Side-chain substitutions in a minibinder against the Rlx protein

The target was the Rlx protein from Eubacteriales.

Target sequence: MFTHNLHNFSELEDRIALLHMQQKEVNTSVVSLESQIRHLREMLKYAEQYQKNKIYDDHYKSSKDPDRYFRKYESQIILFAGAEHILQENGMDLKHLNSDKLQEQIADLISRKESLNTQYVSFKQEIKELELIHQNLSKYLKQDAPEIQRSSHNKLPSL

Starting binder sequence: EEDFEFLENMSIKELVKFLIKAFRRRGRKGIRKAFKIVIKEAKKQGMSVSEFFDELEEIFRKR

Predicted complex (target, then binder):
């Protein structure tokens, strides 16, 4: 009786520990996805500035009076050049820059993160239920075992 | 090269203003060199590239 209950108690503790480990792994994956989403949102921001202001840079390059043209469209040209630099530094292919593709990648990562968050909630719920069972089983073993534990020096456990 | 040694203690706003001045002096060619150096200094000071670009946008939004 006691040996079977203690074995089940140990198995319950092992299951709770496994669920905590699985919850931690899911959380690590969610954090990684959040970092990736944040990065792609920044790339999308720079891509949109690049595409929006490209016409001003094209006109600047072909202008007969580039200094005059620059003074008129300074902000647009500087923002274009800044976005161009940052996109290149991050390894983006400016010839094939596609904001719709970036948005699709972001949506896919968000969907994957939402799926992992559902798993996280499921693990959290199961852990809560098992920890309640563990608490109740601990109380039962304490009630059933107090005579044996308190008199361990006076009584030997039955085989 | 030597023109950029004094960037060591500049704030993000000062770095952005330096960048704008470099572009006004040298056009698009000046801005590439200045962007590279200014962003390197911003990173050395613990500032993100995103913070630098946000400040650049903010300065032009107020004009």
């Amino acid at each position: 009786m006691f040996t079977h209950n203690l074995h089940n108690f140990s198995e319950l503790e092992d299951r709770i520990a496994l669920l905590h480990m699985q919850q931690k792994e899911v959380n690590t994956s969610v954090v990684s996805l959040e970092s990736q989403i944040r990065h792609l949102r920044e790339m999308l921001k720079y891509a949109e500035q690049y595409q929006k202001n490209k016409i001003y840079d094209d006109h600047y390059k072909s202008s007969k009076d580039p200094d005059r043209y620059f003074r008129k469209y300074e902000s647009q040209i500087i923002l274009f050049a800044g976005a161009e630099h940052i996109l290149q530094e991050n390894g983006m292919d400016l010839k094939h820059l596609n904001s719709d593709k970036l948005q699709e990648q972001i949506a896919d990562l968000i969907s994957r993160k939402e799926s992992l968050n559902t798993q996280y909630v499921s693990f959290k719920q199961e852990i809560k239920e098992l920890e309640l069972i563990h608490q109740n089983l601990s109380k039962y073993l304490k009630q059933d075992a107090p005579e044996i534990q308190r008199s361990s020096h006076n009584k030997l456990p039955s085989l | 090269e030597e023109d950029f040694e004094f960037l060591e203690n500049m704030s993000i706003k000062e770095l952005v203003k330096f960048l704008i001045k470099a572009f006004r002096r040298r056009g698009r060619k000046g801005i590439r060199k200045a962007f590279k150096i200014v962003i390197k200094e911003a990173k050395k000071q613990g500032m993100s590239v995103s913070e630098f670009f946000d400040e650049l946008e903010e300065i032009f939004r107020k004009r």

All structures were computed, and every statement about binding was inferred from them rather than measured.

With R28K and F35W introduced into the starting binder, the predicted affinity held about steady. K28 kept the arginine's salt bridge to target D57 but lost the one to E84. W35 gave up contact with target H85 and formed a hydrogen bond to the backbone of I78. These changes may have offset each other, and the starting design remained the parent.

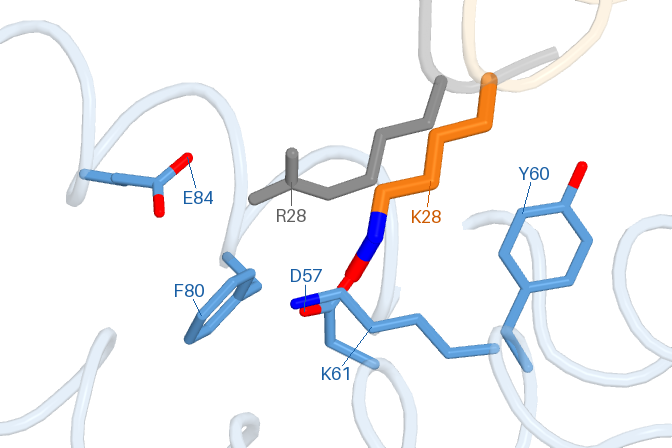
R28K near target D57, Y60, K61 and E84, with the old side chain in gray, the new one in orange and target residues in blue. Throughout, dashed lines are the polar contacts of just the one model drawn; only those that persist from model to model count as bonds in the text.

With F23R and R28Q, predicted binding came out far weaker than for the parent. F23, in the binder's first helix, had rested against target F70, I77 and I78; arginine left both isoleucines and hydrogen-bonded to target Y60. Q28 had only a hydrogen bond to target D57 in place of the salt bridges to D57 and E84. Both nonpolar burial and charge pairing were reduced, and either could have been responsible.

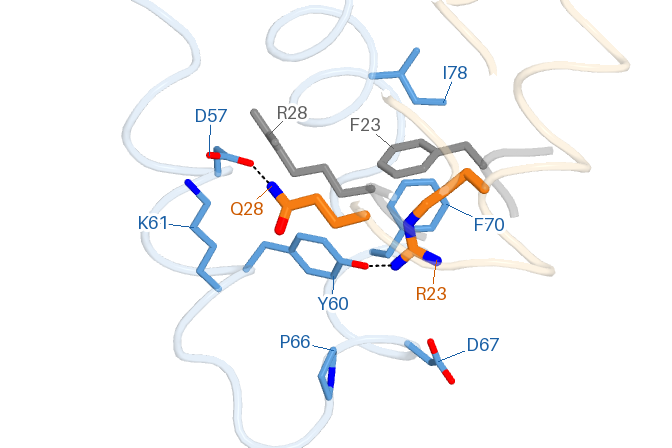
R28Q and F23R beside target D57, Y60, K61, F70 and I78.

The next mutant carried S50P and D54E in the third helix, and modelled binding worsened. P50 made closer contact with target E42 than serine had, but E54, though still acidic, lost the salt bridge to target K45. That pairing may have depended on the shorter aspartate, and proline could also have disturbed the helix.

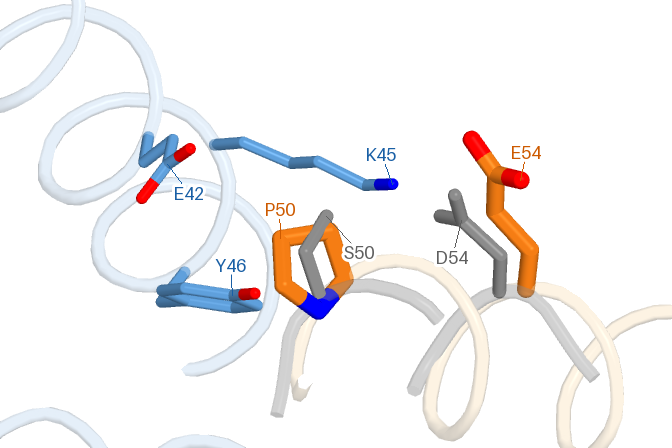
S50P and D54E beside target E42, K45 and Y46.

As a result of F23A and F35G, the computed affinity decreased. A23 still reached target F70 and I78 but not I77. G35, in the second helix, kept none of the phenylalanine's contacts with target A81, G82 and H85. Removing these rings probably left nonpolar surface uncovered, and glycine also tends to destabilize helices.

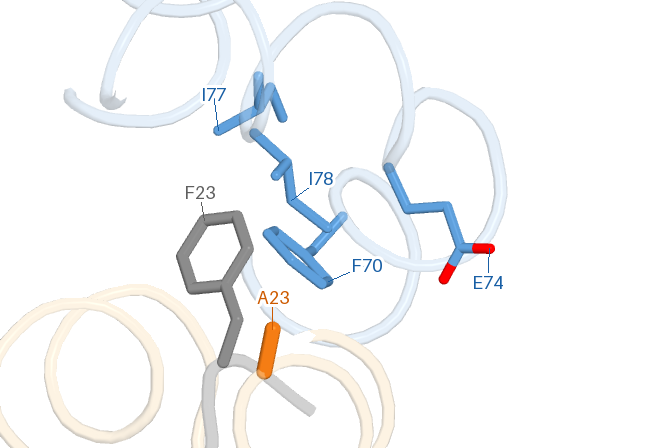
F23A with target F70, E74, I77 and I78.

G27A and F53L were assessed together, and the verdict was a large predicted loss. The mutant could not be placed reliably on the target, so only the old contacts offered clues. G27 lay in a binder loop, grazing target Y60, while F53 filled a broad site formed by target Y46, Q49, L79, G82, A83 and I86. Leucine may have been too small for that site, or the loop may have needed glycine's flexibility.

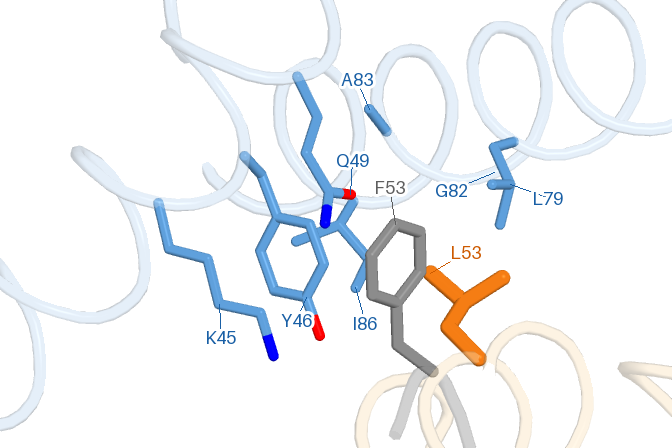
F53L among target Y46, Q49, L79, G82, A83 and I86.

The substitutions I31A and D54V weakened the predicted interaction. Alanine gave up the light contact of I31 with target I78 and A81, and the uncharged V54 could not form a salt bridge with target K45. Binder R28 also lost its pairing with target E84. As with D54E, the decline accompanied loss of the K45 bridge, which suggested a role for the aspartate without isolating it.

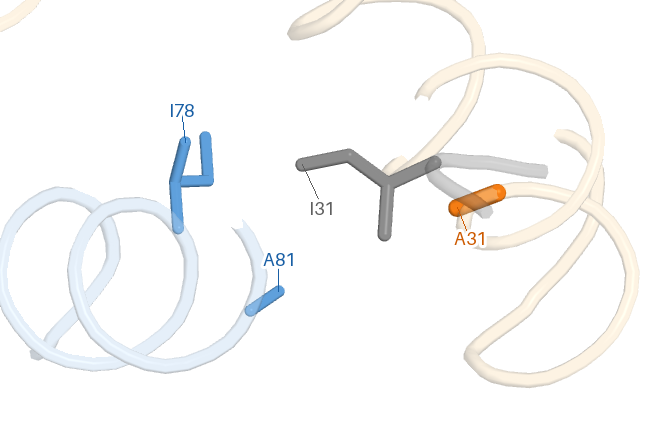
I31A beside target I78 and A81.

With I20L and F60E introduced, the predicted affinity fell sharply, and no dependable model of the complex emerged. Binder I20 had only skimmed target E74 and I78, whereas F60, in the third helix, had covered target S75, I78 and L79. A carboxylate set against that largely nonpolar patch, near the acidic E74, seemed the likelier cause.

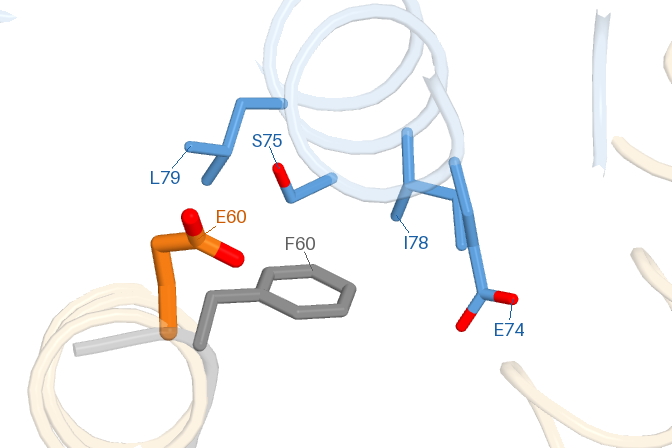
F60E near target E74, S75, I78 and L79, with the mutant superimposed on the parent's pose.

With K43I and L56A, modelled binding came out weaker than for the parent. Binder position 43 had no persistent contact with the target before or after. L56 had lain against target I78 and L79, which alanine could not reach, and binder F23 also slipped from I78. A gap in the middle of the nonpolar interface was a plausible explanation.

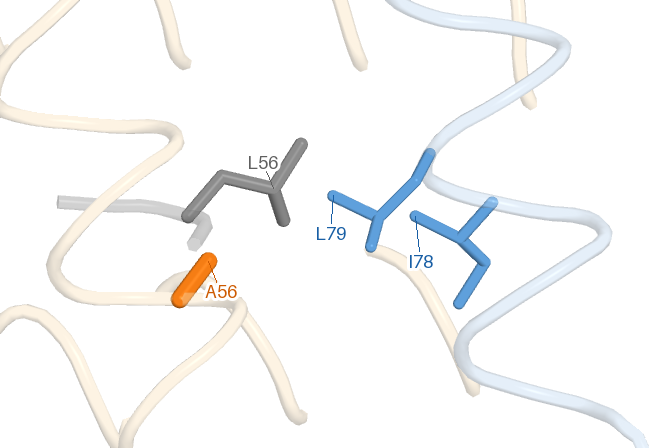
L56A with target I78 and L79.

Another mutant combined R24F, R28V and I39Y, and its predicted binding was far worse. Its position on the target was too uncertain to interpret. In the parent, R24 had paired with target E74 and R28 with target D57 and E84, while I39 had brushed target H85. Neither phenylalanine nor valine could supply those charges, although the bulk of Y39 might also have interfered.

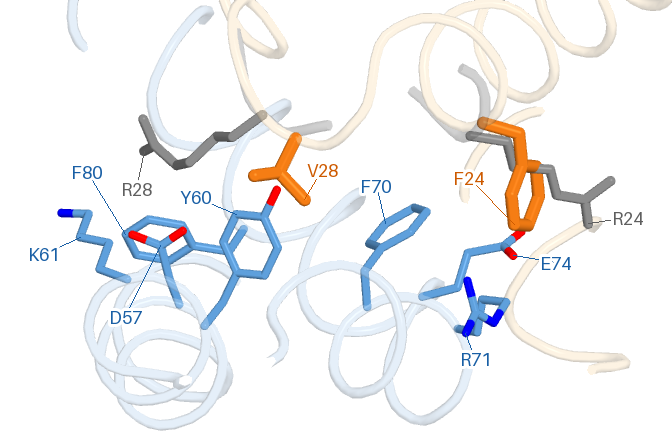
R28V and R24F near target D57, Y60, F70 and E74, with the mutant superimposed on the parent's pose.

As a result of I31E and F60V, the expected affinity decreased. E31 replaced a light nonpolar contact with a negative charge close to target E84, where repulsion was likely. V60 still met target S75, I78 and L79 and added a backbone hydrogen bond to S75, but binder F53 and L56 both lost contact with L79. Valine may have been too short to maintain the surrounding fit.

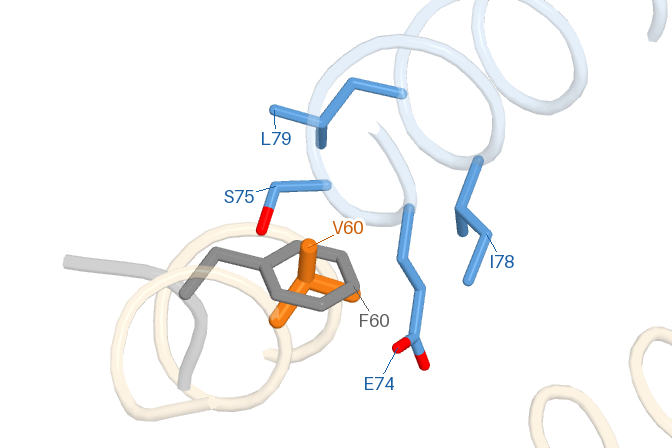
F60V beside target E74, S75, I78 and L79.

For F60L with R61A, the verdict was a predicted gain. L60 preserved the contacts with target S75, I78 and L79 and made a backbone hydrogen bond to S75, while binder position 61 stayed clear of the target. Valine had formed that bond too, so it was unlikely to be the whole explanation. Leucine may have fitted better, as F53 and L56 kept their hold on L79, or alanine may have favored the helix. This mutant became the parent.

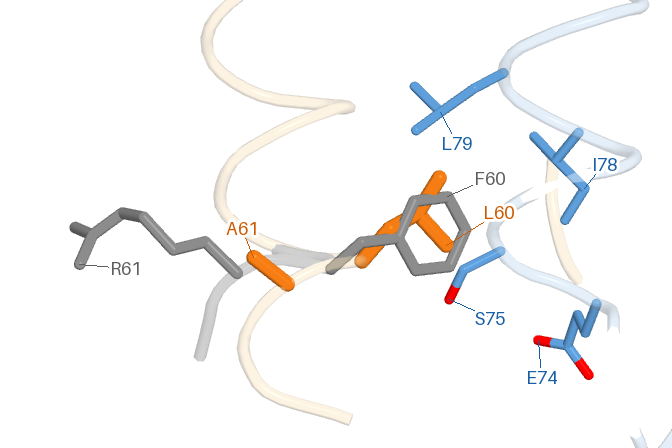
F60L and R61A with target E74, S75, I78 and L79.

On this new parent, R28K, F35W and A42V strengthened the predicted interaction. K28 kept the salt bridge to target D57 and gained contact with I77, while binder R32 took over the pairing with target E84. W35 again traded contact with target H85 for a hydrogen bond to the I78 backbone. Binder position 42 made no lasting target contact as either residue. Since R28K and F35W had been neutral earlier, the gain may have depended on V42 or on the changed background. All three substitutions were carried forward.

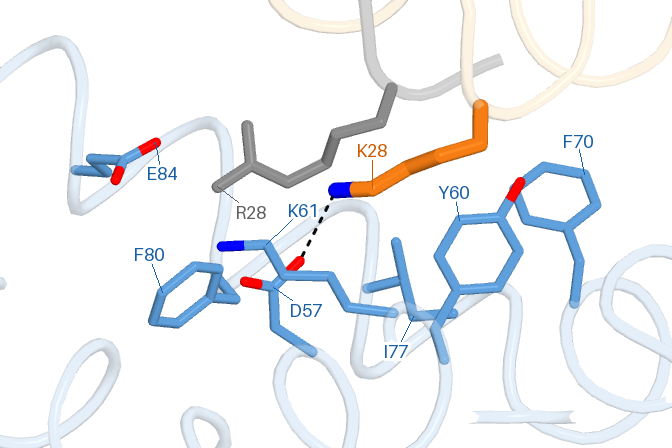
R28K among target D57, Y60, K61, I77 and E84.

With W35F and L60Q introduced, the computed affinity fell. F35 regained target H85 but, lacking the indole NH, lost the hydrogen bond to the I78 backbone. Q60 hydrogen-bonded to target S75 but no longer lay against I78, and the salt bridge between binder R63 and target E74 disappeared. The polar bonding at S75 apparently did not make up for these losses.

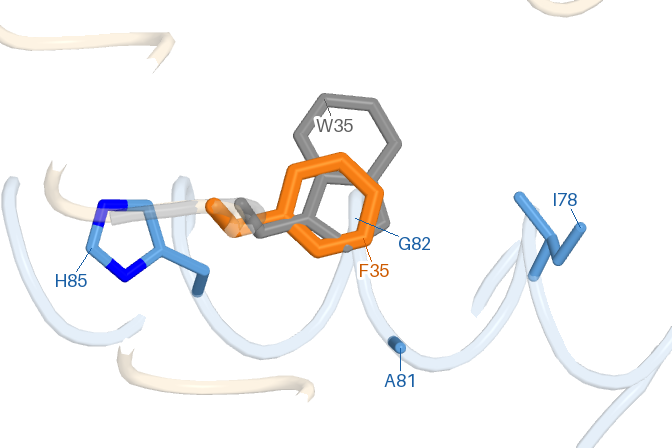
W35F beside target I78, A81, G82 and H85.

With F53G and D54Y, predicted binding came out far weaker than for the parent, and no trustworthy bound arrangement was found. Glycine removed the ring that had filled the site between target Y46, L79 and I86, and tyrosine removed the charge that had paired with target K45. Together with F53L, the result suggested that position 53 needed a large ring, although neither substitution there was tested alone.

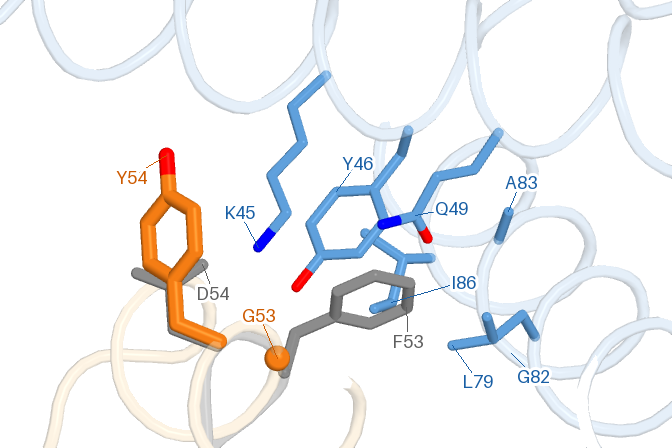
F53G and D54Y with target K45, Y46, Q49, L79 and I86.

A further mutant carried R24K and L56W, and modelled binding was about unchanged. K24 lost the salt bridge to target E74 and lay against F70 instead. W56 kept leucine's contacts with target I78 and L79 and added a hydrogen bond to S75. Position 56 thus seemed to tolerate added bulk better than the truncation to alanine. The parent was retained.

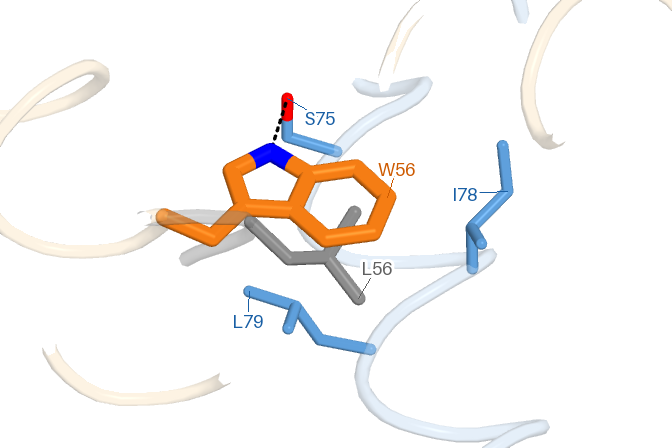
L56W beside target S75, I78 and L79, with the parent superimposed on the mutant's pose.

As a result of F53Y and E55M, the predicted affinity increased. Y53 kept the ring's contacts with target Y46, Q49, L79, G82 and A83, lost that with I86, and hydrogen-bonded to the backbone of L79. Binder S50 gained backbone hydrogen bonds with target K45 and Y46. Position 55 did not engage the target before or after, so tyrosine, adding a polar anchor without sacrificing the ring, was the more probable contributor. Both substitutions entered the parent.

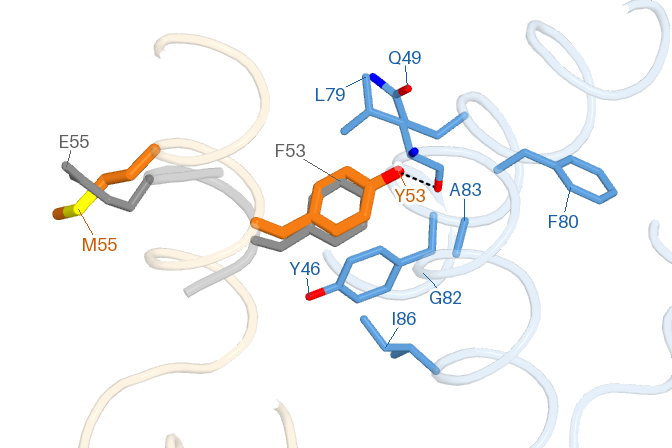
F53Y and E55M with target Y46, Q49, L79, G82, A83 and I86.

For R24Q, K36E and E57Q, the predicted verdict was neutral, and the parent stood. Q24 lost the salt bridge to target E74, E36 lay against target H85 as lysine had, and Q57 kept the hydrogen bond to target Q49 and the contact with L79. The original charges seemed dispensable in this combination. As with R24K, losing the E74 bridge cost little overall, so it was unlikely by itself to explain the earlier decline of the mutant containing R24F.

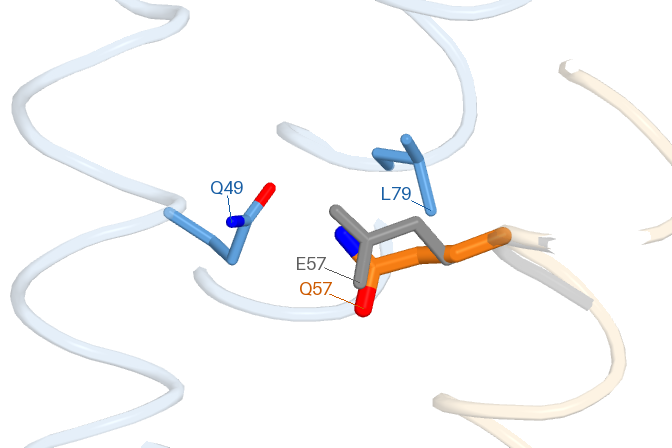
E57Q beside target Q49 and L79.

The best design carried R28K, F35W, A42V, F53Y, E55M, F60L and R61A. It had a confidently modelled interface and was predicted to bind far better than the starting design.

Final binder sequence: EEDFEFLENMSIKELVKFLIKAFRRRGKKGIRKAWKIVIKEVKKQGMSVSEFYDMLEEILAKR

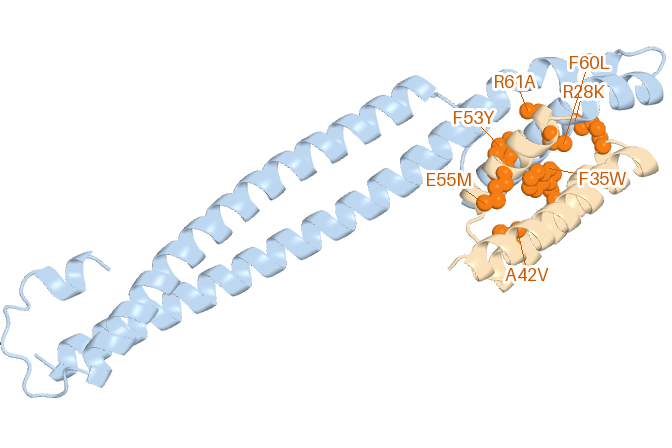
The final complex, with the target in pale blue, the binder in pale orange and the side chains that differ from the start as orange spheres.

The predictions favored a binder that covered the target's helical surface from I77 to I86 with sizeable nonpolar side chains, although every inference came from combined substitutions. Binder position 53 was best served by an aromatic ring, preferably tyrosine, and position 35 by tryptophan; each could fill space and also hydrogen-bond to the target backbone, at L79 and I78 respectively. Around them, the favored residues were phenylalanine at 23, isoleucine at 31, leucine or tryptophan at 56, and leucine at 60.

At the edges, the models favored lysine or arginine at binder position 28, facing target D57, and aspartate at 54, facing target K45. Positions 24, 36 and 57 accepted other polar residues. The changes to avoid, by these predictions, were small side chains at 23, 31, 35, 53 or 56, charged or polar ones at 23 or 60, an acid at 31 near target E84, and loss of the charge pairs at 28 and 54.